Biochemist: The target is a DUF1076 domain-containing protein from Enterobacteriaceae: MADSVENQLNGGNSFLDVFSTYMGQVISEFMHSNDNRIELLQRRLHSCSFLVNIEEMSYIDEALQCPITLAIPQRGVFLRNAEGSRVCSLYDEMALSRIINDGMHHPLSREPITLSMLVAREQCEFDCSIGHFTVRSDCYSV

The starting binder is a nanobody: QVQLVESGGGLVQAGGSLRLSCAASGSISSYSIMGWYRQAPGKQRELVAAIISGSYILYADSVKGRFTLSRDNAKNTVYLQMNSLKPEDTAVYYCNVRSDAIYWGQGTQVTVSS

Here is the predicted structure of the unmutated complex.
């Protein structure tokens, strides 16, 4: 009885090696549940990021400035100004990525950053009537 | 409304150090973002270092490990310790604090000679 258990534990592809790897992954995921949220936010950030073309977006230089760097980003991403806000701002991808990676809150609203705050380029337009970028608005008549 | 006064700039040889100070006329603890930006001739203004949401410090890659941002809320002052200075650090350095409104200092020249 005891010998067979010890033999199983000493095998080359032993249950203990597989179990230790699995439990290490489970413990890592459990202890880093915040890290899983950070990874999802980073994937959303990168999928929403784009090269800023000033000639195509030349309406207002101030509207193109990242709130963090106060410069026009080379690669940008739109972030809602607060949860549920239709108004968004253009952020430098790398600056926002560092804030998200370190688990920091929204630079302006101070609330947690959520997936819904990160908006794809094609879903944001400059709204001439209010002078800000906004989430999906048909501005053809403007 | 807050006024910002920068000091500590000047001429220094490569490898040298400078400490910039930004004294505010009022409390700085309520601002969401505060820090230093710089602009070299013919270039866009760039972030050097900023305190975000009161405690997180973001550094530009070009200055990491050489510059240290700090603050003293009792003195309403933000500091930038600049070590191992390089000629490419030559610029006008501007202090900035921000929440709803953005406040800039007048700038202080830093010149690093080779």
């Amino acid at each position: 009885m005891a010998d067979s258990v010890e033999n199983q534990l000493n095998g080359g592809n032993s249950f203990l090696d597989v179990f230790s790897t699995y439990m290490g992954q489970v413990i890592s995921e459990f202890m880093h549940s915040n890290d899983n949220r950070i990874e999802l936010l980073q994937r959303r950030l990168h999928s929403c990021s784009f090269l800023v073309n000033i000639e195509e977006m030349s309406y207002i230089d101030e509207a193109l400035q990242c709130p963090i760097t106060l410069a026009i980003p080379q690669r940008g991403v739109f972030l809602r100004n607060a949860e549920g806000s239709r108004v968004c701002s253009l952020y430098d991808e790398m600056a926002l990525s560092r804030i998200i990676n370190d688990g920091m809150h929204h630079p302006l609203s101070r609330e947690p950053i959520t997936l819904s705050m990160l908006v794809a380029r094609e879903q944001c337009e400059f709204d001439c009537s209010i002078g800000h970028f906004t989430v999906r608005s048909d501005c053809y008549s403007v | 409304q807050v006024q910002l006064v920068e000091s500590g700039g000047g001429l220094v040889q490569a490898g040298g150090s400078l400490r910039l100070s930004c004294a505010a006329s009022g409390s700085i603890s309520s601002y969401s973002i505060m820090g230093w930006y710089r602009q070299a001739p013919g270039k866009q203004r760039e972030l050097v270092a900023a305190i975000i949401s009161g405690s997180y410090i973001l550094y530009a890659d070009s200055v990491k490990g050489r510059f240290t941002l700090s603050r003293d809320n009792a003195k309403n002052t933000v500091y930038l310790q600049m070590n191992s200075l390089k000629p490419e650090d030559t610029a006008v350095y501007y202090c900035n604090v921000r929440s709803d409104a953005i406040y800039w200092g007048q700038g202080t020249q830093v010149t690093v000679s080779s």

Where do they meet?

Structural biologist: Every structure and binding effect here is computed, not measured. Numbering is sequential along each chain, without an antibody scheme. The nanobody's framework and CDR3 loop meet the target loop around Pro67 to Leu70, while CDR2 covers the target helix bearing Ala95, Arg98, Ile99 and Asp102, and the loop beyond. Each candidate modifies the template, the best design so far.

Biochemist: Do Tyr31 to Gln, Tyr56 to Glu and Leu58 to Ser reduce the binder's predicted hold?

Structural biologist: Yes, the predicted hold falls sharply, with no reliable pose. Binder Tyr56 and Leu58 cover the target helix in the template, so losing their nonpolar surface may be responsible.

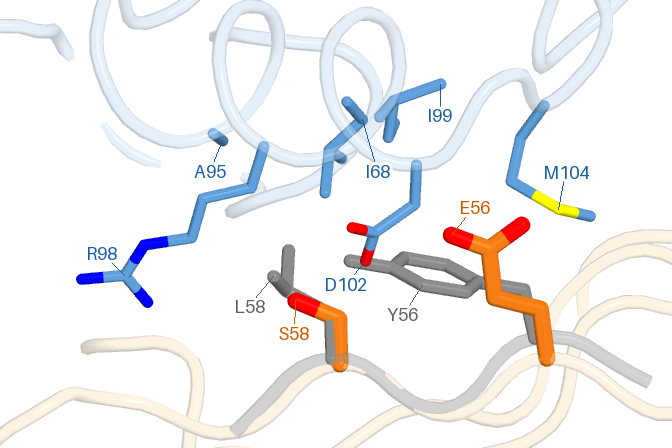
Tyr56 to Glu and Leu58 to Ser overlaid on the template's pose near target Ala95, Ile99 and Met104, with old side chains gray, new ones orange and target residues blue. These views use one predicted model apiece and draw its polar contacts as dashes; the description keeps to bonds found in a majority of the models.

Biochemist: Would Tyr56 to Ser, Leu58 to Phe and Ile102 to Arg be expected to raise or lower binding?

Structural biologist: Raise it, most likely, making this the template. Binder Phe58 adds contacts with target Ile68 and Ile99, while binder Arg102 forms a salt bridge with target Glu62 and a hydrogen bond with Gln65. These gains probably outweigh the lost hydrogen bond to target Asp102.

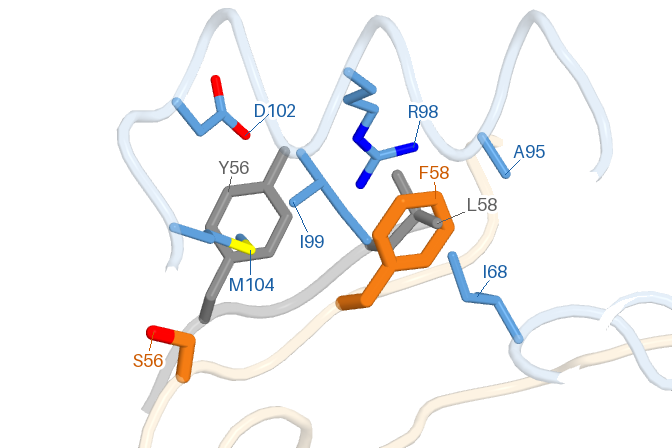
Leu58 to Phe and Tyr56 to Ser beside target Ile68, Ile99 and Asp102.

Biochemist: Do Tyr31 to Asp, Gly54 to Glu and Tyr59 to Trp push predicted affinity up or down?

Structural biologist: Down, as modelled. Binder positions 31 and 59 keep their hydrogen bonds, which use the backbone. The cost may be indirect: binder Ile52 leaves target Ile99, and binder Ser53 loses its bond to target His105.

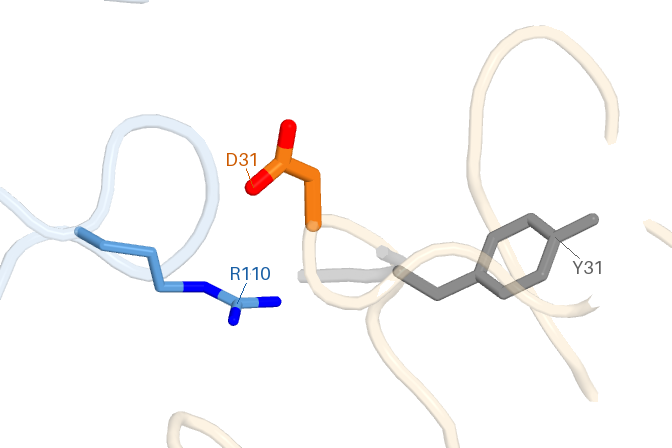
Tyr31 to Asp beside target Arg110.

Biochemist: Do Ser29 to Tyr, Ile52 to Phe and Ser56 to Tyr loosen the modelled hold?

Structural biologist: No, the predicted hold becomes firmer, and all three carry forward. Binder Phe52 reaches target Ile68 in place of Ile99, plausibly filling that hydrophobic patch better. Binder Tyr56 regains its hydrogen bond to target Asp102, while binder Tyr29 makes no lasting contact.

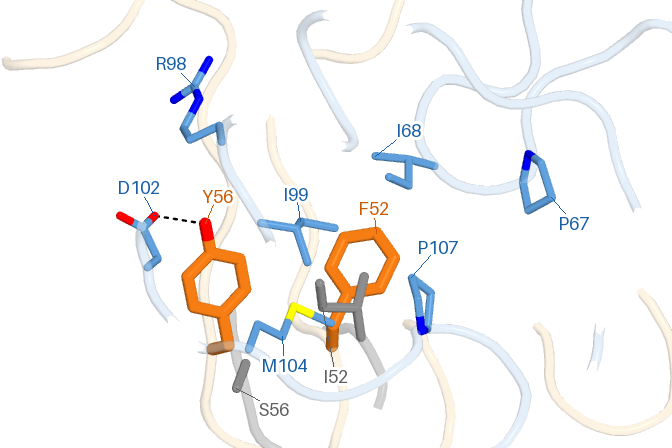
Ile52 to Phe and Ser56 to Tyr near target Ile68, Asp102 and Met104.

Biochemist: Are Tyr31 to Phe, Phe52 to Tyr and Phe58 to Gly predicted to raise or lower binding?

Structural biologist: Lower it greatly, most likely; no convincing pose emerges. Glycine removes the ring lying against target Ile68, Ala95, Arg98 and Ile99, a plausible cause, though the other substitutions may contribute.

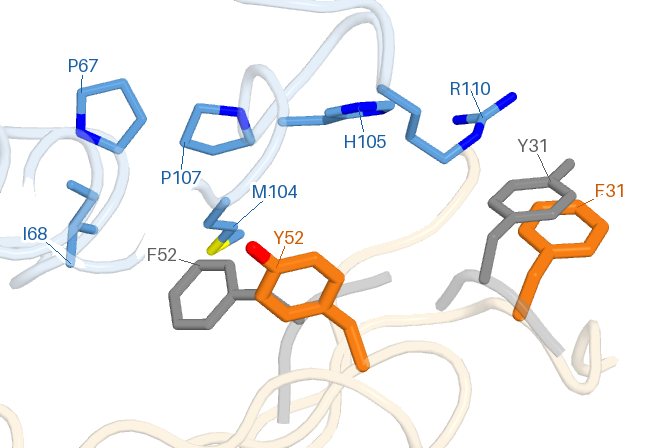
Phe52 to Tyr and Tyr31 to Phe overlaid on the template's pose near target Ile68, Pro107 and Arg110.

Biochemist: Which way do Tyr31 to Val, Ser53 to Ala and Tyr59 to Ser push computed affinity?

Structural biologist: Far down, in the prediction. Binder Val31 only grazes target Arg110, where the tyrosine rests, and binder Leu47 leaves target Thr69. Yet binder Ala53 picks up Arg110 and Ser59 keeps its backbone bond, so contacts explain the drop poorly.

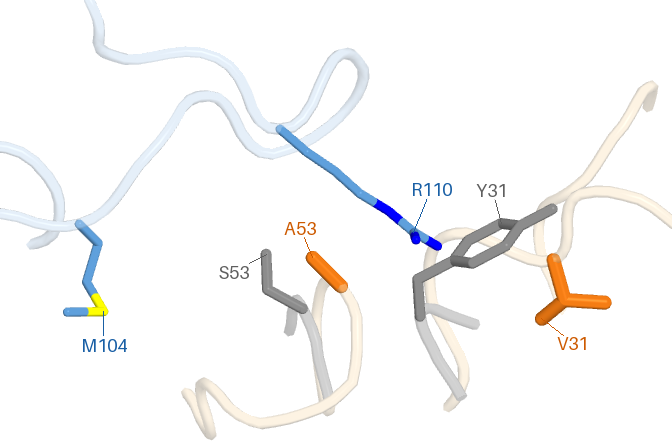
Ser53 to Ala and Tyr31 to Val near target Met104 and Arg110.

Biochemist: Do Ser53 to Ile, Phe58 to Glu and Arg102 to Gln weaken the modelled hold?

Structural biologist: Yes, the predicted hold is much reduced, and the pose is uncertain. Binder Glu58 would put charge against a largely nonpolar patch, and glutamine cannot keep the salt bridge to target Glu62. Either could hurt.

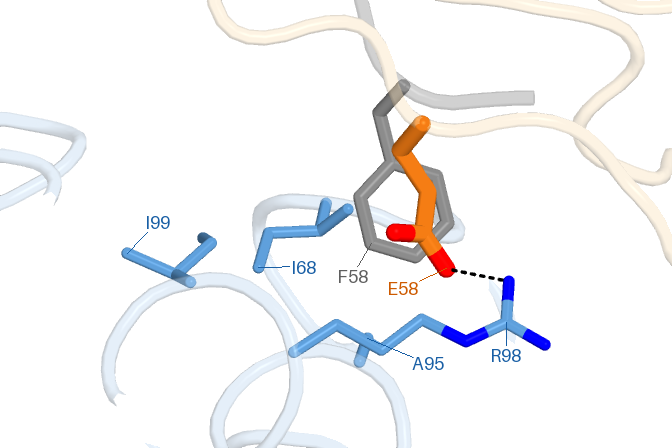
Phe58 to Glu with target Ile68, Ala95, Arg98 and Ile99.

Biochemist: Would Tyr31 to Phe, Tyr56 to Glu and Asn96 to Gly be expected to raise or lower binding?

Structural biologist: Raise it, by prediction, so this becomes the template. The pose shifts: binder Glu56 hydrogen-bonds to the side chain and backbone of target His105, replacing tyrosine's bond to Asp102. Binder Phe31 adds target Leu108, and binder Ile33 settles against target Pro67, Pro107 and Leu108. Together these apparently outweigh losses that include the Glu62 salt bridge. Binder Glu56 fares badly alongside Gln31 and Ser58, so its company seems to matter.

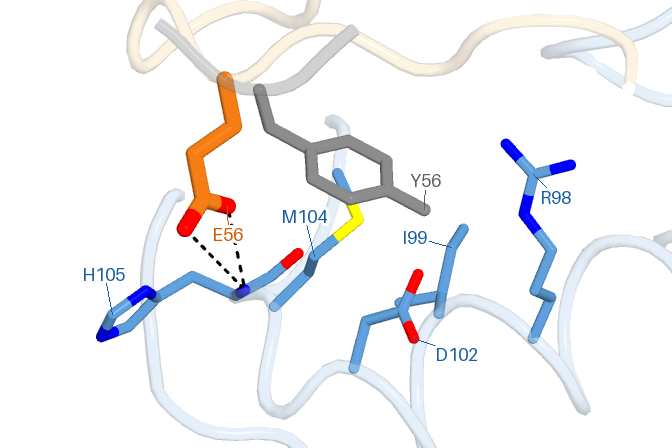
Tyr56 to Glu near target Asp102, Met104 and His105.

Biochemist: Do Phe52 to Ile, Glu56 to Tyr and Arg102 to Gln move predicted affinity up or down?

Structural biologist: Down, as computed. Binder Ile52 keeps only target Pro107 among the ring's partners, Tyr56 lacks the bonds to target His105, and Gln102 loses the bond to target Leu70's backbone. Each loss may contribute.

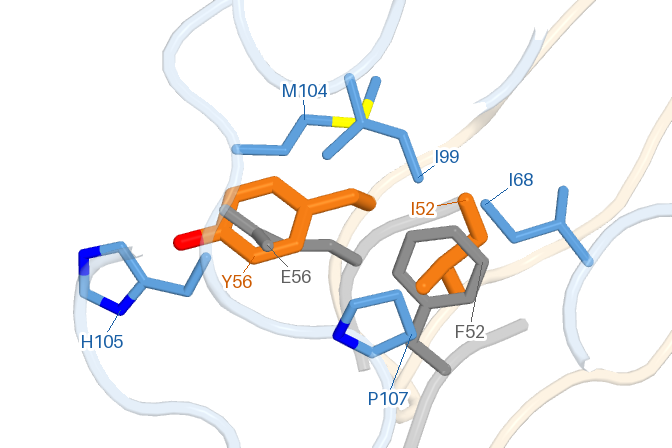
Phe52 to Ile and Glu56 to Tyr near target Ile68, His105 and Pro107.

Biochemist: Do Ile33 to Thr, Phe52 to Tyr and Ile57 to Trp reduce the predicted hold?

Structural biologist: Yes, the modelled hold drops steeply. Binder Thr33 trades its hydrophobic contacts for a hydrogen bond to target Pro67's backbone, Tyr52 loses target Ile68, and Trp57 stays peripheral. The new bond seems poor compensation for lost packing.

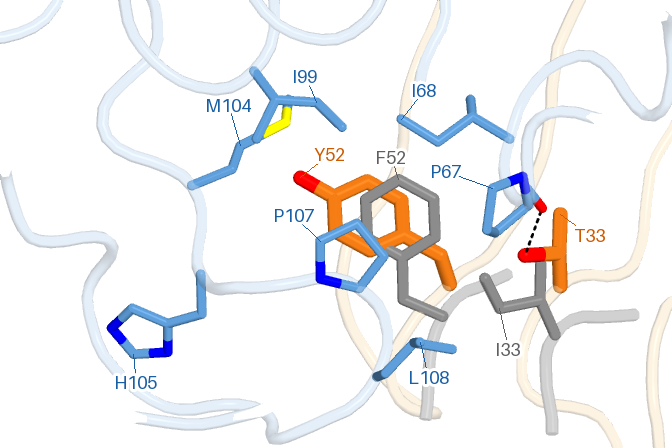
Phe52 to Tyr and Ile33 to Thr near target Pro67, Ile68 and Leu108.

Biochemist: Are Phe31 to Val, Phe58 to Tyr and Arg102 to Lys expected to raise or lower binding?

Structural biologist: Lower it substantially, most likely. Binder Val31 loses target Leu108 and Arg110, and binder Tyr58 loses target Ile68. Lysine keeps the charge but not the bonds to target Gln65 and Leu70, suggesting that arginine's branched hydrogen-bonding tip matters.

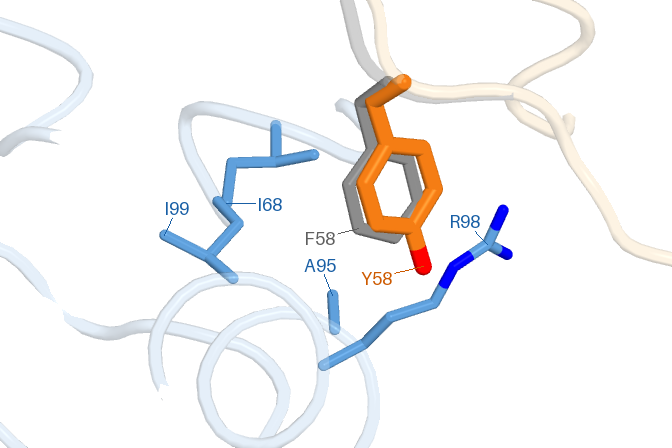
Phe58 to Tyr beside target Ile68, Ala95, Arg98 and Ile99.

Biochemist: Does modelled affinity go up or down with Phe31 to Leu, Phe58 to Met and Val97 to Ile?

Structural biologist: Predicted affinity goes far down. Binder Leu31 merely brushes target Leu108 and Arg110, Met58 misses target Ile68, and Ile97 remains marginal. Being hydrophobic is apparently insufficient without phenylalanine's broad, flat shape.

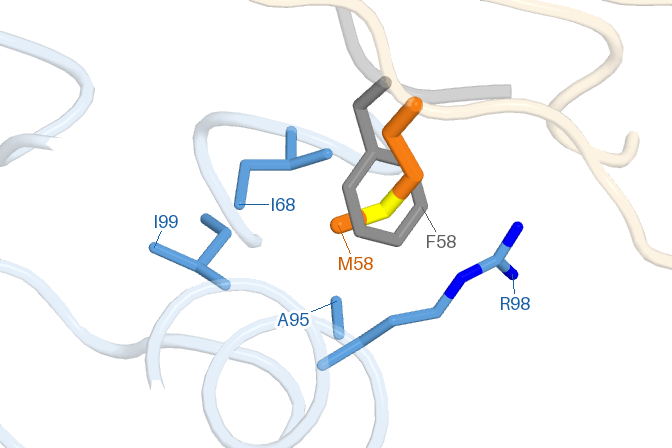
Phe58 to Met beside target Ile68, Ala95, Arg98 and Ile99.

Biochemist: Do Phe52 to Ile, Ser53 to Ala and Glu56 to Tyr loosen the predicted hold?

Structural biologist: Yes, the computed hold is reduced. Binder Ile52 loses target Ile68 and Met104, while the other substituted positions give up hydrogen bonds to target His105, Pro107 and Leu108. CDR2 probably grips that loop less well.

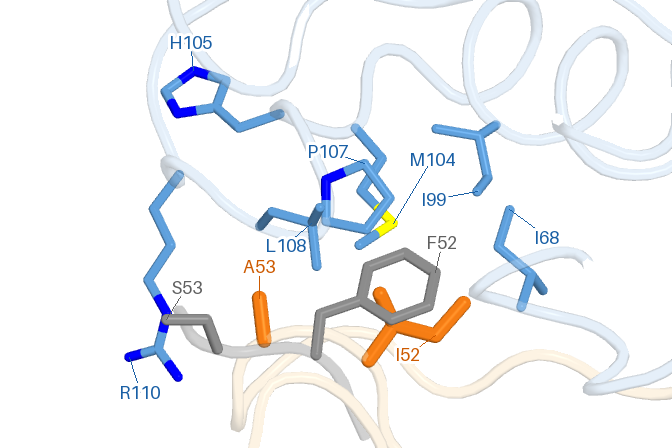
Phe52 to Ile and Ser53 to Ala near target Ile68, Pro107 and Leu108.

Biochemist: Would Ala50 to Gln, Ser53 to Ala and Arg102 to Pro be expected to raise or lower binding?

Structural biologist: Lower it greatly, by prediction. Binder Gln50 gains bonds to the backbone of target Pro67 and Ile68, but Ala53 loses the bond to target Leu108, and Pro102 those to target Gln65 and Leu70. Proline may also strain CDR3.

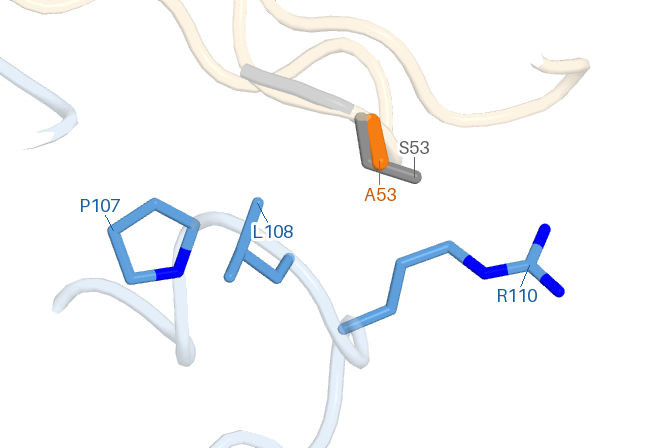
Ser53 to Ala near target Pro107, Leu108 and Arg110.

Biochemist: Which way does computed affinity move with Ile33 to Glu, Gly54 to Ser and the binder's Arg98 to Lys?

Structural biologist: Far down, in the prediction, with no dependable pose. In the template, binder Ile33 and Arg98 both lie against target Pro67 and Leu108. Burying glutamate's charge among those nonpolar residues is probably costly.

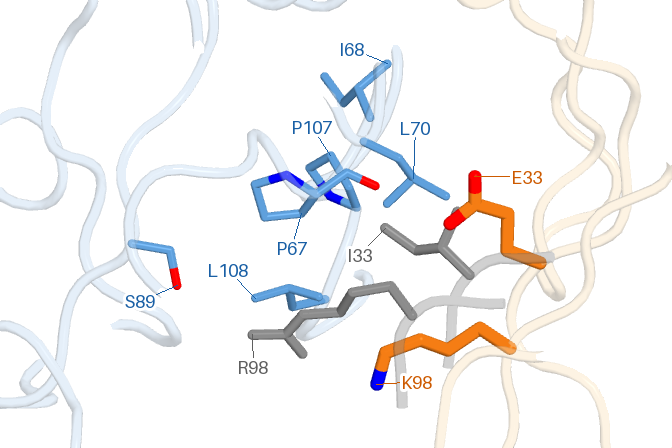
Binder Ile33 to Glu and Arg98 to Lys near target Pro67, Leu70 and Leu108.

Biochemist: Do Glu56 to Met, Gly96 to Tyr and Arg102 to Trp reduce the modelled hold?

Structural biologist: Yes, the predicted hold is far weaker. With no trustworthy pose, I can only infer that bonds to target His105 and Gln65 suffer, or that the larger rings crowd target Leu70.

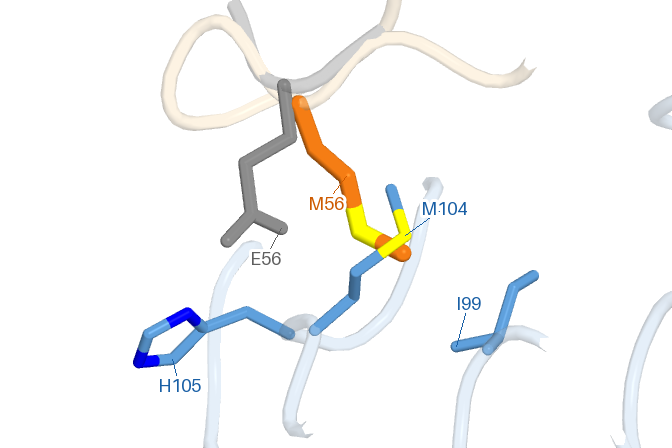
Glu56 to Met overlaid on the template's pose near target Ile99, Met104 and His105.

Biochemist: Which design is best overall?

Structural biologist: The one carrying Tyr29, Phe31, Phe52, Glu56, Phe58, Gly96 and Arg102. Its interface is confidently modelled, and it is predicted to bind far better than the start: QVQLVESGGGLVQAGGSLRLSCAASGSIYSFSIMGWYRQAPGKQRELVAAIFSGSEIFYADSVKGRFTLSRDNAKNTVYLQMNSLKPEDTAVYYCGVRSDARYWGQGTQVTVSS

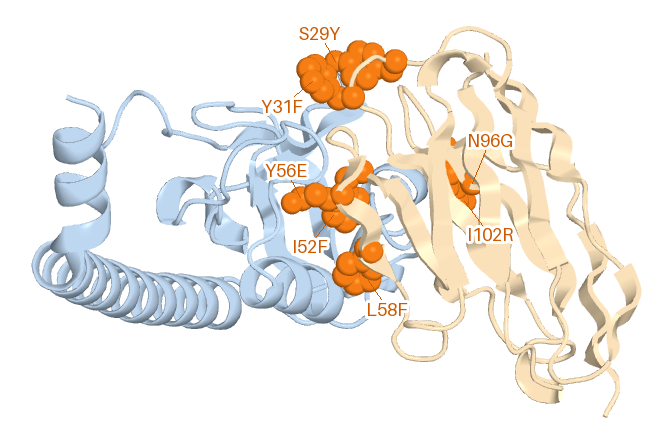
The final complex, target pale blue and binder pale orange, with side chains that differ from the start as orange spheres.

Biochemist: What does this target want from a binder?

Structural biologist: Substitutions come in groups, so individual roles remain inferences. The predictions favor phenylalanines at binder positions 52 and 58, both against target Ile68 and Ile99, an aromatic ring at 31 over target Leu108 and Arg110, and isoleucine at 33 against target Pro67 and Pro107.

Around that core, they favor hydrogen bonds from binder Ser53 to target Pro107 and Leu108, binder Glu56 to target His105, and binder Arg102 to target Gln65 and Leu70. Binder Tyr37 and Trp104 also cover target Leu70, and binder Asp61 pairs with target Arg98, though no candidate varies them.

They disfavor charged or much smaller side chains in the hydrophobic core, aliphatic replacements for the phenylalanines, tyrosine at 52 or 58, and substitutions that give up the surrounding hydrogen bonds without replacing them.